# A nanobody against lipoprotein 17-related variable surface protein

The target is lipoprotein 17-related variable surface protein from Mycoplasmopsis pulmonis, possibly one domain of it: MSSNNEQGKVKTFLDKIVLVQLKEASKEKVRLPSKAQAIESADVTLLGENNAELMVPNGITLTIEHIRDANEKAADDAQGSLKVKVKLVKENDSQEKVVTLLGLKKTSTE

The binder is a nanobody, and the first template is this starting design: DVQLVESGGGLVQPGGSLRLSCAASESIASINNMAWYRQGPGEQRELVAVINSGGLTWYADSVKGRFTISRDNAKNMVYLLMSNLRPEDTAVYYCNRLEGGPWGQGTQVTVSS

This is the structural model for those sequences.
Amino acid sequence: MSSNNEQGKVKTFLDKIVLVQLKEASKEKVRLPSKAQAIESADVTLLGENNAELMVPNGITLTIEHIRDANEKAADDAQGSLKVKVKLVKENDSQEKVVTLLGLKKTSTE
Amino acid sequence: DVQLVESGGGLVQPGGSLRLSCAASESIASINNMAWYRQGPGEQRELVAVINSGGLTWYADSVKGRFTISRDNAKNMVYLLMSNLRPEDTAVYYCNRLEGGPWGQGTQVTVSS
């Protein structure tokens, strides 16, 4: 039925993602990381090795989730960075990892 | 907290090369994103390069093609090889985790004709 070359397609793509970048078109969402809200998959560009823009393969759904663990600091206002969960789903294959979102506001003196 | 010590800066002519080093006080093998930043005179600190635990890299547009970030987890080192240096690369260079941590003293790079 299926071959091993189809298993892990989601994880193989997820592993290529180095960073995510807030799109220019979403500049109205630029806030300090600690105040960021409602950042969605349409707001970000996926960046891979050596700044390659990655396109989500057909059949894979991308979701950006905010980290809600009170013991994990996701926002760094001094560096303008926010940890987000990138979740990729294709049928019954679901993979996620934490990546850094760039393009948010940072404090000028920290 | 991981303490980071930058070194390898100096005065260099345009077109020259330098290799910066970042020595960590603790293992970096479990740290996903290591990065180099720089701060020029009167400027905000800016992100220059990132390397993740898998060895994949990202570079700021101003340095892509000229700078190379690398890491040696066995030696707890992160490096920045800078080639074809320009006067606008003059800055104090810092290494850190991409997601924050204490800043070191940095290492000064001055590119002057």

All structures here are modelled, and every change in binding is a structure prediction model's judgement of the interface, not a measurement. Residues are numbered sequentially along each chain, so binder numbers may differ from standard antibody numbering.

## The binding loops, one position at a time

I'd be very thankful if you could tell me whether the T57R variant loses or gains affinity relative to the template.

Result: It is predicted to gain affinity, so Arg57 is carried forward. Position 57 lies in CDR2, the binder's second binding loop. Thr57 hydrogen-bonds to the target's Glu49 through its side chain; Arg57 forms a salt bridge there instead. The backbone hydrogen bonds to Glu49 and Asn50 stay. Opposite charges probably make the new side chain the better partner.

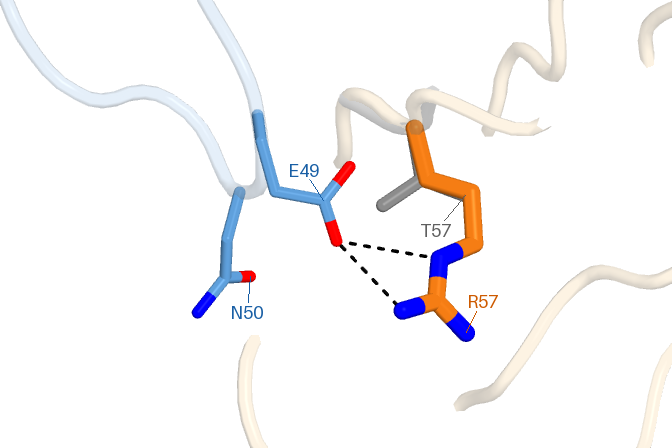
T57R beside the target's Glu49 and Asn50, with the old side chain gray, the new one orange and the target's residues blue. Only one of the repeated predictions is pictured each time, with dashes for its possible hydrogen bonds; a bond that most other predictions lack is treated as absent in the text.

I'm curious whether E99L leaves the target bound more firmly than the template does. What would you expect?

Result: No, far less firmly, by prediction, and the template keeps Glu99. This CDR3 residue packs against the target's Lys83. With Leu99 the model finds no dependable placement, so no new contact can be read. In this template, losing a negative charge beside a lysine may be part of the cost.

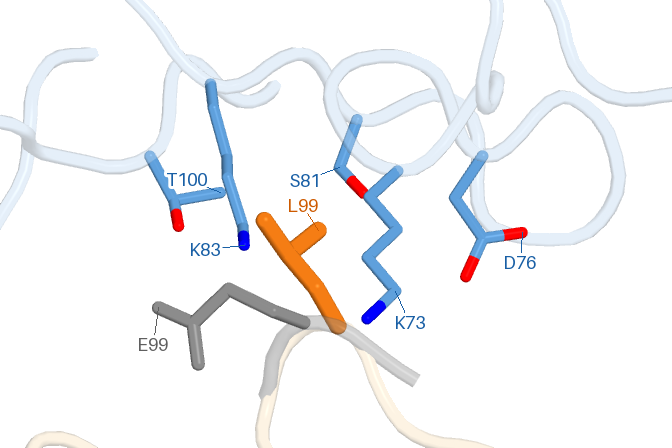
E99L laid onto the earlier design's pose, near the target's Lys73, Asp76, Ser81, Lys83 and Thr100.

What is the net effect on binding when the template is altered to give the N33E variant?

Result: No net effect is predicted, and the template stays as it is. Asn33, in CDR1, has no lasting contact with the target. Glu33 gains a hydrogen bond to the target's Thr100, yet the predicted binding hardly moves. The contacts don't show why the extra bond earns nothing here.

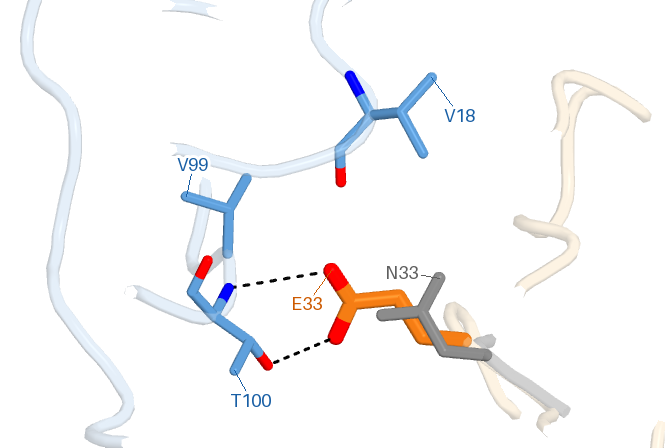
N33E near the target's Val18, Val99 and Thr100.

## CDR2 and its neighbor in CDR3

If the binder carried L56R, would its binding to the target get stronger?

Result: No, it is expected to weaken by a large margin, so Leu56 remains. In CDR2, Leu56 rests against the target's Lys16, Val18 and Glu49. Arg56 still touches Lys16 and Glu49 but loses Val18. A likely reason is that a positive charge sits poorly beside Lys16 and gives up greasy contact with the valine.

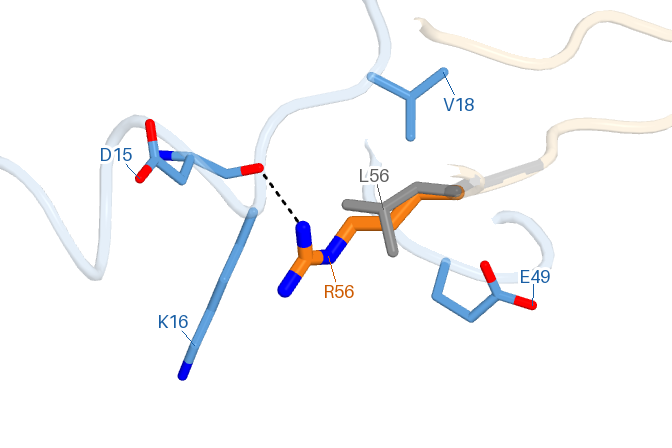
L56R near the target's Asp15, Lys16, Val18 and Glu49.

Does the W58L variant lose or gain affinity relative to the template? I'd be grateful to know.

Result: It is predicted to lose affinity, and Trp58 is kept. Trp58 in CDR2 covers the target's Leu19, Leu47, Asn51 and Leu102. Leu58 reaches Val18 and Gly48 as well but lets go of Leu102. Nearby, the binder's Leu47 also loses Leu102, and its Lys64 loses Asn51. The smaller, non-aromatic side chain probably fills this area less well.

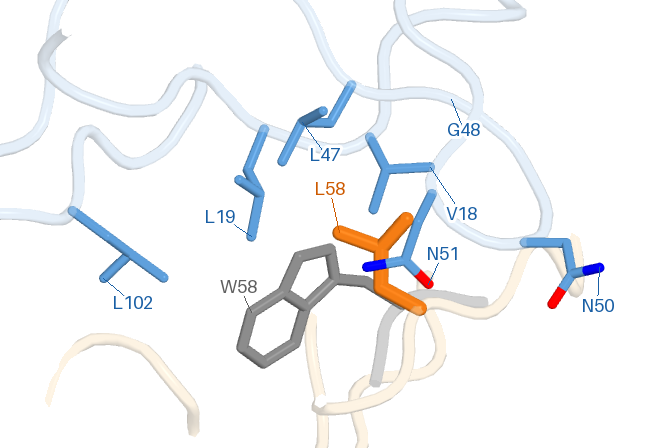
W58L near the target's Val18, Leu19, Leu47, Gly48, Asn50, Asn51 and Leu102.

Would R57I leave the target bound more firmly than the template does? I'd appreciate your insight.

Result: No, much less firmly, according to the model, so Arg57 stays. Arg57 holds the target's Glu49 with a salt bridge, alongside backbone hydrogen bonds to Glu49 and Asn50. The model can't place Ile57 reliably, so the fate of those backbone bonds is unknown. What is certain is that isoleucine has no charge to offer Glu49, which plausibly explains much of the loss.

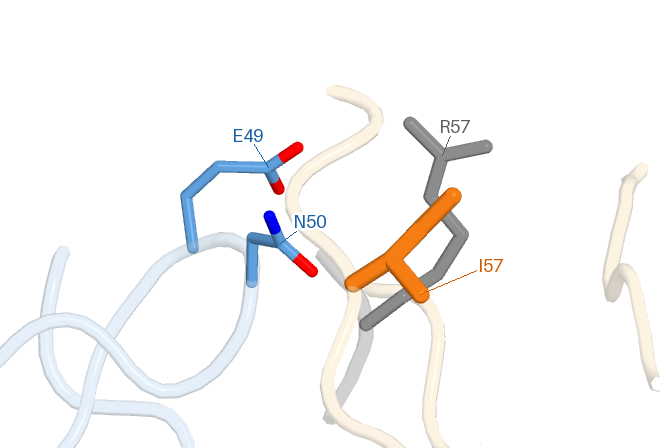
R57I near the target's Glu49 and Asn50.

What is the net effect on binding when the template is altered to give the E99Q variant?

Result: A large net loss in predicted binding, and Glu99 is retained. Glutamine is close to glutamate in size but carries no charge. The modelled binder settles in a different pose, where Gln99 packs against the target's Val18 rather than Lys83. Losing the charge opposite Lys83 may contribute, though the shifted pose makes a contact-by-contact comparison unsafe.

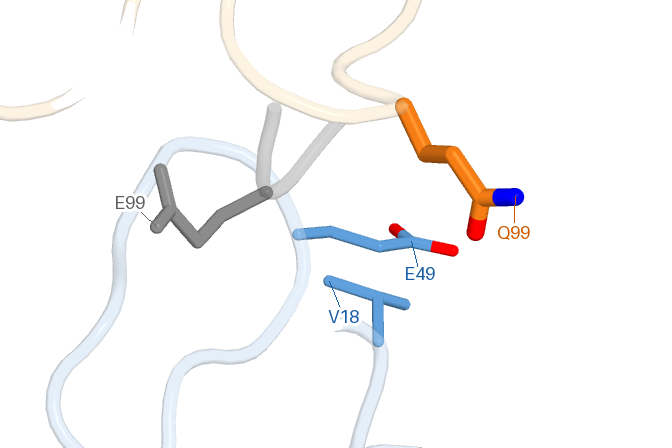
E99Q near the target's Val18 and Glu49, with the old binder laid onto the new pose.

If the binder carried N52F + R57H + E99R, would its binding to the target get stronger?

Result: No, it is predicted to weaken greatly, and none of the three is carried forward. In the template, Asn52 makes only slight contact with the target's Ile17 and Val18, Arg57 pairs with Glu49, and Glu99 lies against Lys83. None of the replacements has a trustworthy placement. Arg99 would set positive charge near Lys83, a plausible problem, but the substitutions come together and the loss can't be divided among them.

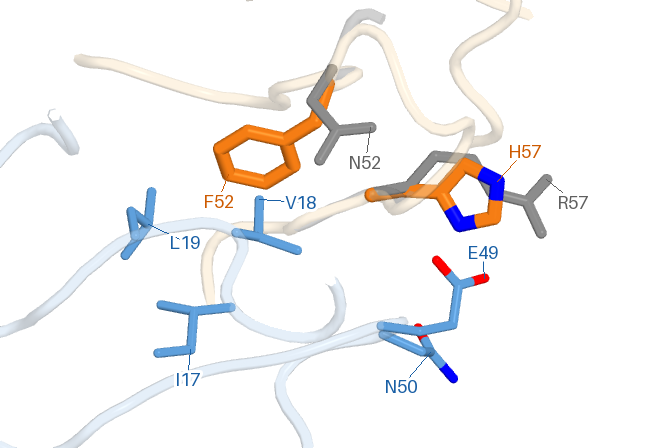
N52F and R57H laid onto the earlier design's pose, near the target's Ile17, Val18, Leu19, Glu49 and Asn50.

I'd be thankful to learn whether the Y59E variant loses or gains affinity relative to the template.

Result: It is predicted to lose a great deal of affinity, so Tyr59 stays. Residue 59 closes this stretch of CDR2, and its backbone hydrogen-bonds to the target's Asn51. That bond is still there with Glu59, so the listed contacts don't explain the fall. Replacing a neutral aromatic ring with a negative charge may disturb the surroundings, but that is only an inference.

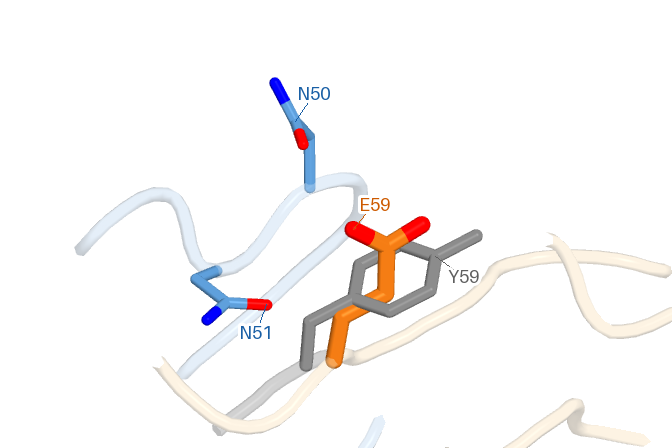
Y59E near the target's Asn50 and Asn51.

## All three loops together

Does N33E + L56Y + E99L leave the target bound more firmly than the template does? I'm curious to know.

Result: Yes, more firmly, by prediction, and all three substitutions join Arg57 in the template. Glu33 now packs on the target's Val99 and hydrogen-bonds to both the side chain and backbone of Thr100. Tyr56 leans on Asp15 and Lys16, while Leu99 nestles among Ala74, Ala75, Asp76 and Lys83. Elsewhere, Val50 meets Val18, and the Asn52 side chain hydrogen-bonds to the backbones of Asp15 and Ile17. N33E alone changes little and E99L alone does badly, so the gain may depend on the combination; L56Y is untested by itself.

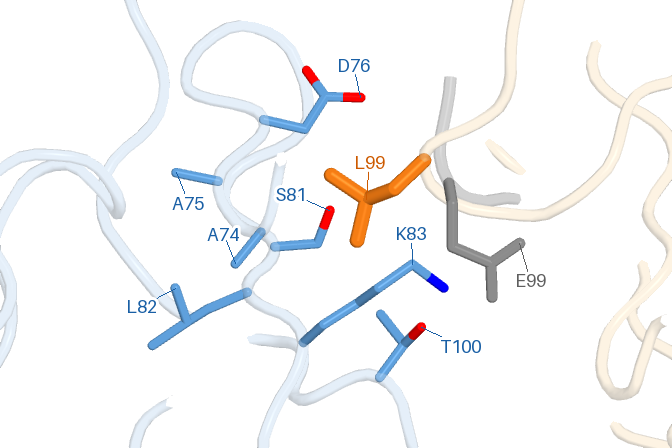
E99L near the target's Ala74, Ala75, Asp76, Ser81, Leu82, Lys83 and Thr100.

What is the net effect on binding when the template is altered to give the Y56E variant?

Result: A net loss in predicted binding, and Tyr56 is kept. Glu56 leaves the target's Asp15 and Lys16 for Val18. Some contacts appear elsewhere, such as Trp103 on Gln79, but Val50 loses Val18, Asn52 loses its bond to Asp15, and Glu33 loses one to the Thr100 backbone. Giving up an aromatic ring for a negative charge near Asp15 is a likely handicap.

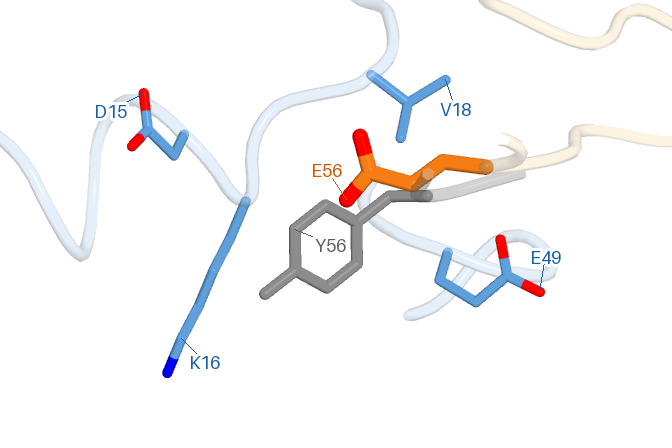
Y56E near the target's Asp15, Lys16, Val18 and Glu49.

If the binder carried N52D + W58Q + L99I, would its binding to the target get stronger?

Result: No, it is expected to weaken severely, and the template is unchanged. Asn52 bonds to the target's backbone at Asp15 and Ile17, Trp58 covers a largely greasy patch from Val18 to Leu102, and Leu99 sits by Ala74, Ala75, Asp76 and Lys83. No replacement is placed dependably. Swapping a broad aromatic for polar Gln58 is one plausible cost, but the three effects can't be separated.

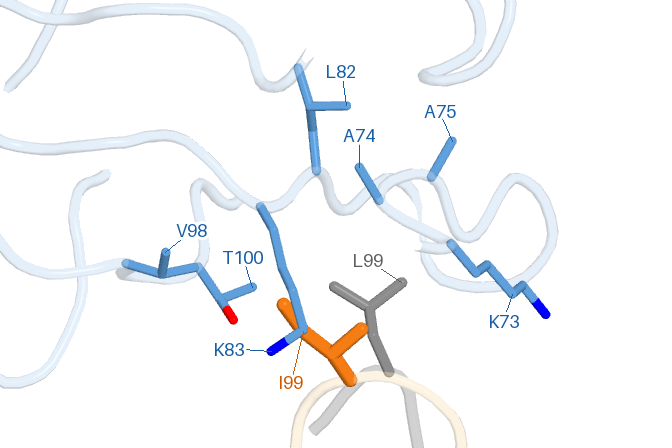
L99I laid onto the earlier design's pose, near the target's Lys73, Ala74, Ala75, Leu82, Lys83, Val98 and Thr100.

Relative to the template, does the E33Y + Y56M + L99F variant lose or gain affinity? I'd be glad to hear.

Result: It is predicted to lose affinity heavily, so none of the three is kept. Tyr33 bonds to the target's Val18 backbone and packs on Thr100, but Glu33's bonds to Thr100 are gone. Met56 trades Asp15 for Val18 and Glu49. Phe99 keeps all of Leu99's neighbors and adds Lys73. Val50 and Asn52 lose contacts with Val18 and Asp15. With so many contacts remaining, the size of the drop is not explained, nor can one substitution be blamed.

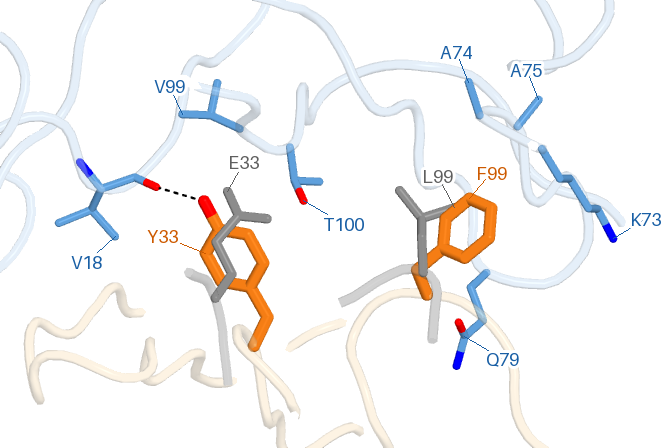
E33Y and L99F near the target's Val18, Lys73, Ala74, Ala75, Gln79, Val99 and Thr100.

## The CDR2 center and the loops beside it

Would N52H leave the target bound more firmly than the template does? Your insight would be welcome.

Result: No, far less firmly, the model predicts, and Asn52 stays. His52 hydrogen-bonds to the target's Lys97 and gives up both bonds to the backbones of Asp15 and Ile17. Around it, Glu33 loses its side-chain bond with Thr100 and Trp58 loses Val18. One new polar contact probably doesn't repay the two that are lost.

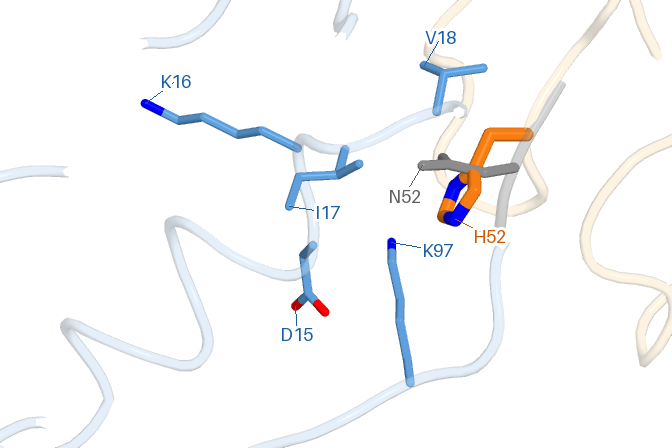
N52H near the target's Asp15, Lys16, Ile17, Val18 and Lys97.

What is the net effect on binding when the template is altered to give the L98F variant?

Result: No net effect is predicted, and Leu98 is retained. In CDR3, both Leu98 and Phe98 pack on the target's Thr100. Both are greasy, so the aromatic ring seems to bring neither benefit nor harm here.

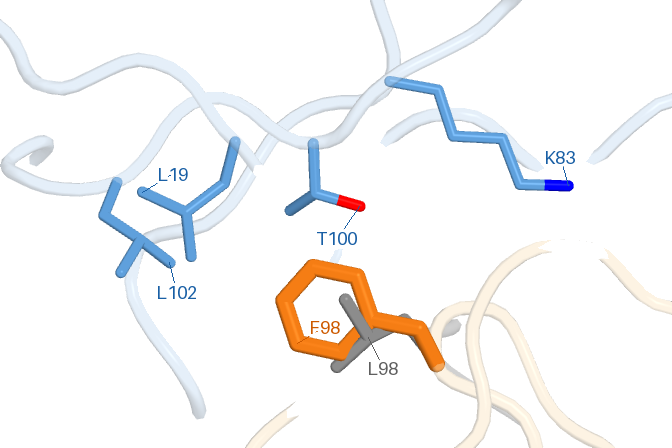
L98F near the target's Leu19, Lys83, Thr100 and Leu102.

If the binder carried N52G + W58Y + L98G, would its binding to the target get stronger?

Result: No, it is predicted to weaken, and the template stands. Gly52 has no side chain to reach the target's backbone at Asp15 and Ile17, and Gly98 only grazes Thr100. Tyr58, by contrast, touches the same target residues as Trp58. The lost side chains at 52 and 98 are plausible causes, but the variant doesn't separate them.

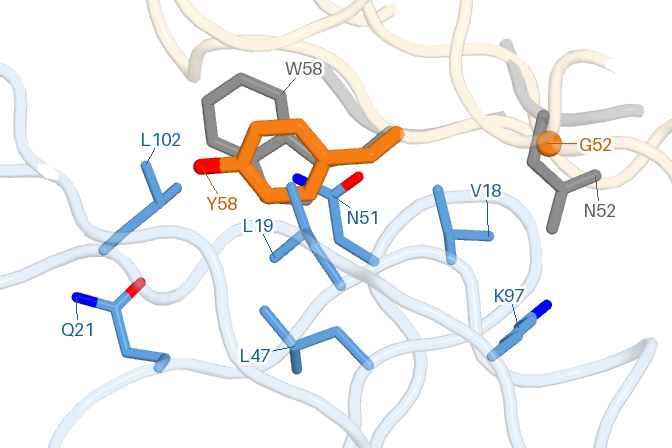
N52G and W58Y near the target's Val18, Leu19, Gln21, Leu47, Asn51, Lys97 and Leu102.

I'd be grateful to know whether the E33F + Y56K + R57I variant loses or gains affinity relative to the template.

Result: It is predicted to lose affinity by a wide margin, and no substitution is adopted. The template's Glu33 bonds with the target's Thr100, Tyr56 packs on Asp15 and Lys16, and Arg57 pairs with Glu49. The new side chains have no reliable placement. Ile57 can't restore the salt bridge, a likely part of the loss, but the shares of the other two remain unknown.

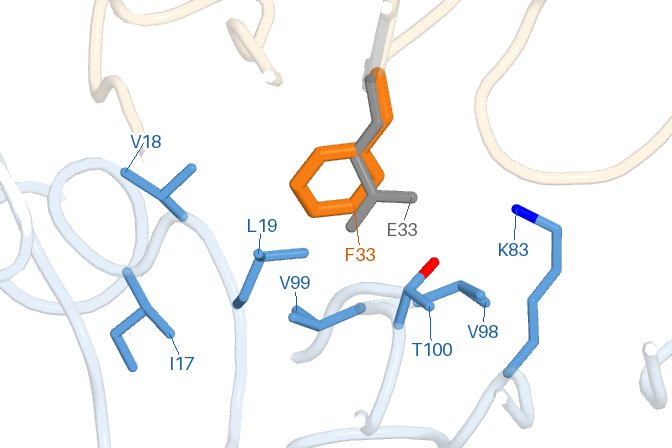
E33F laid onto the earlier design's pose, near the target's Ile17, Val18, Leu19, Lys83, Val98, Val99 and Thr100.

Does E33H leave the target bound more firmly than the template does? I'm curious.

Result: No, much less firmly, by prediction, and Glu33 stays. Glu33 packs on the target's Val99 and bonds to Thr100, whereas His33 can't be placed with any assurance. Losing those bonds may matter, but Asn33 managed without them in the earlier template, so the contacts leave the cause open.

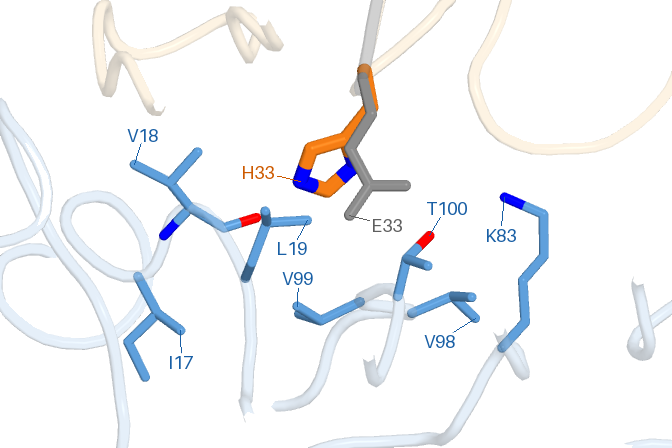
E33H laid onto the earlier design's pose, near the target's Ile17, Val18, Leu19, Lys83, Val98, Val99 and Thr100.

## The complete interface

Which design is best overall? It is the template carrying N33E + L56Y + T57R + E99L, predicted to bind far better than the starting design: DVQLVESGGGLVQPGGSLRLSCAASESIASINEMAWYRQGPGEQRELVAVINSGGYRWYADSVKGRFTISRDNAKNMVYLLMSNLRPEDTAVYYCNRLLGGPWGQGTQVTVSS

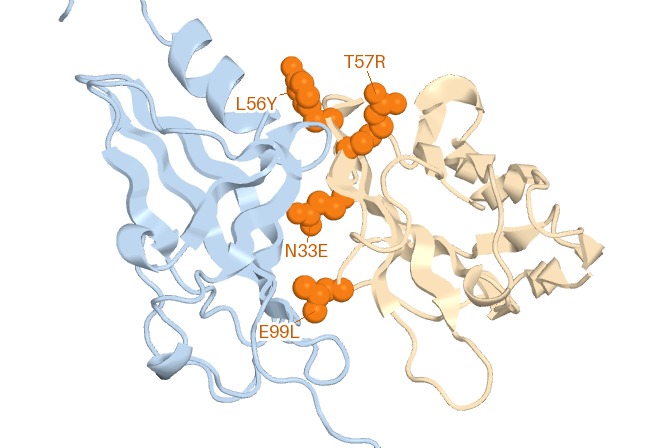
The whole final complex, target pale blue and binder pale orange, with the side chains that differ from the start as orange spheres.

## What this target wants from a binder

Which positions carry the interface, and what does each need? The predictions favor a positive Arg57 facing the target's Glu49; isoleucine there does badly. They favor a broad aromatic at 58 over the greasy patch around Leu19, Leu47 and Leu102, with leucine a poorer filler. Asn52 suits the backbones of Asp15 and Ile17, and histidine does not replace it. Tyr59 is preferred to glutamate, for reasons the contacts don't reveal.

Position 56 favors Tyr over Glu beside Asp15 and Lys16, and Leu over Arg in the earlier template; Tyr and Leu are never compared alone. Position 98 accepts Leu or Phe against Thr100.

Positions 33 and 99 depend on their surroundings. Glu33 adds little alone but belongs to the best combination, where histidine fails. Leu99 fails alone, yet works alongside Glu33 and Tyr56 near Ala74, Ala75 and Lys83. The predictions therefore advise against judging position 99 in isolation, and against giving up the charge pairing at Glu49 or the side-chain bonds from Asn52.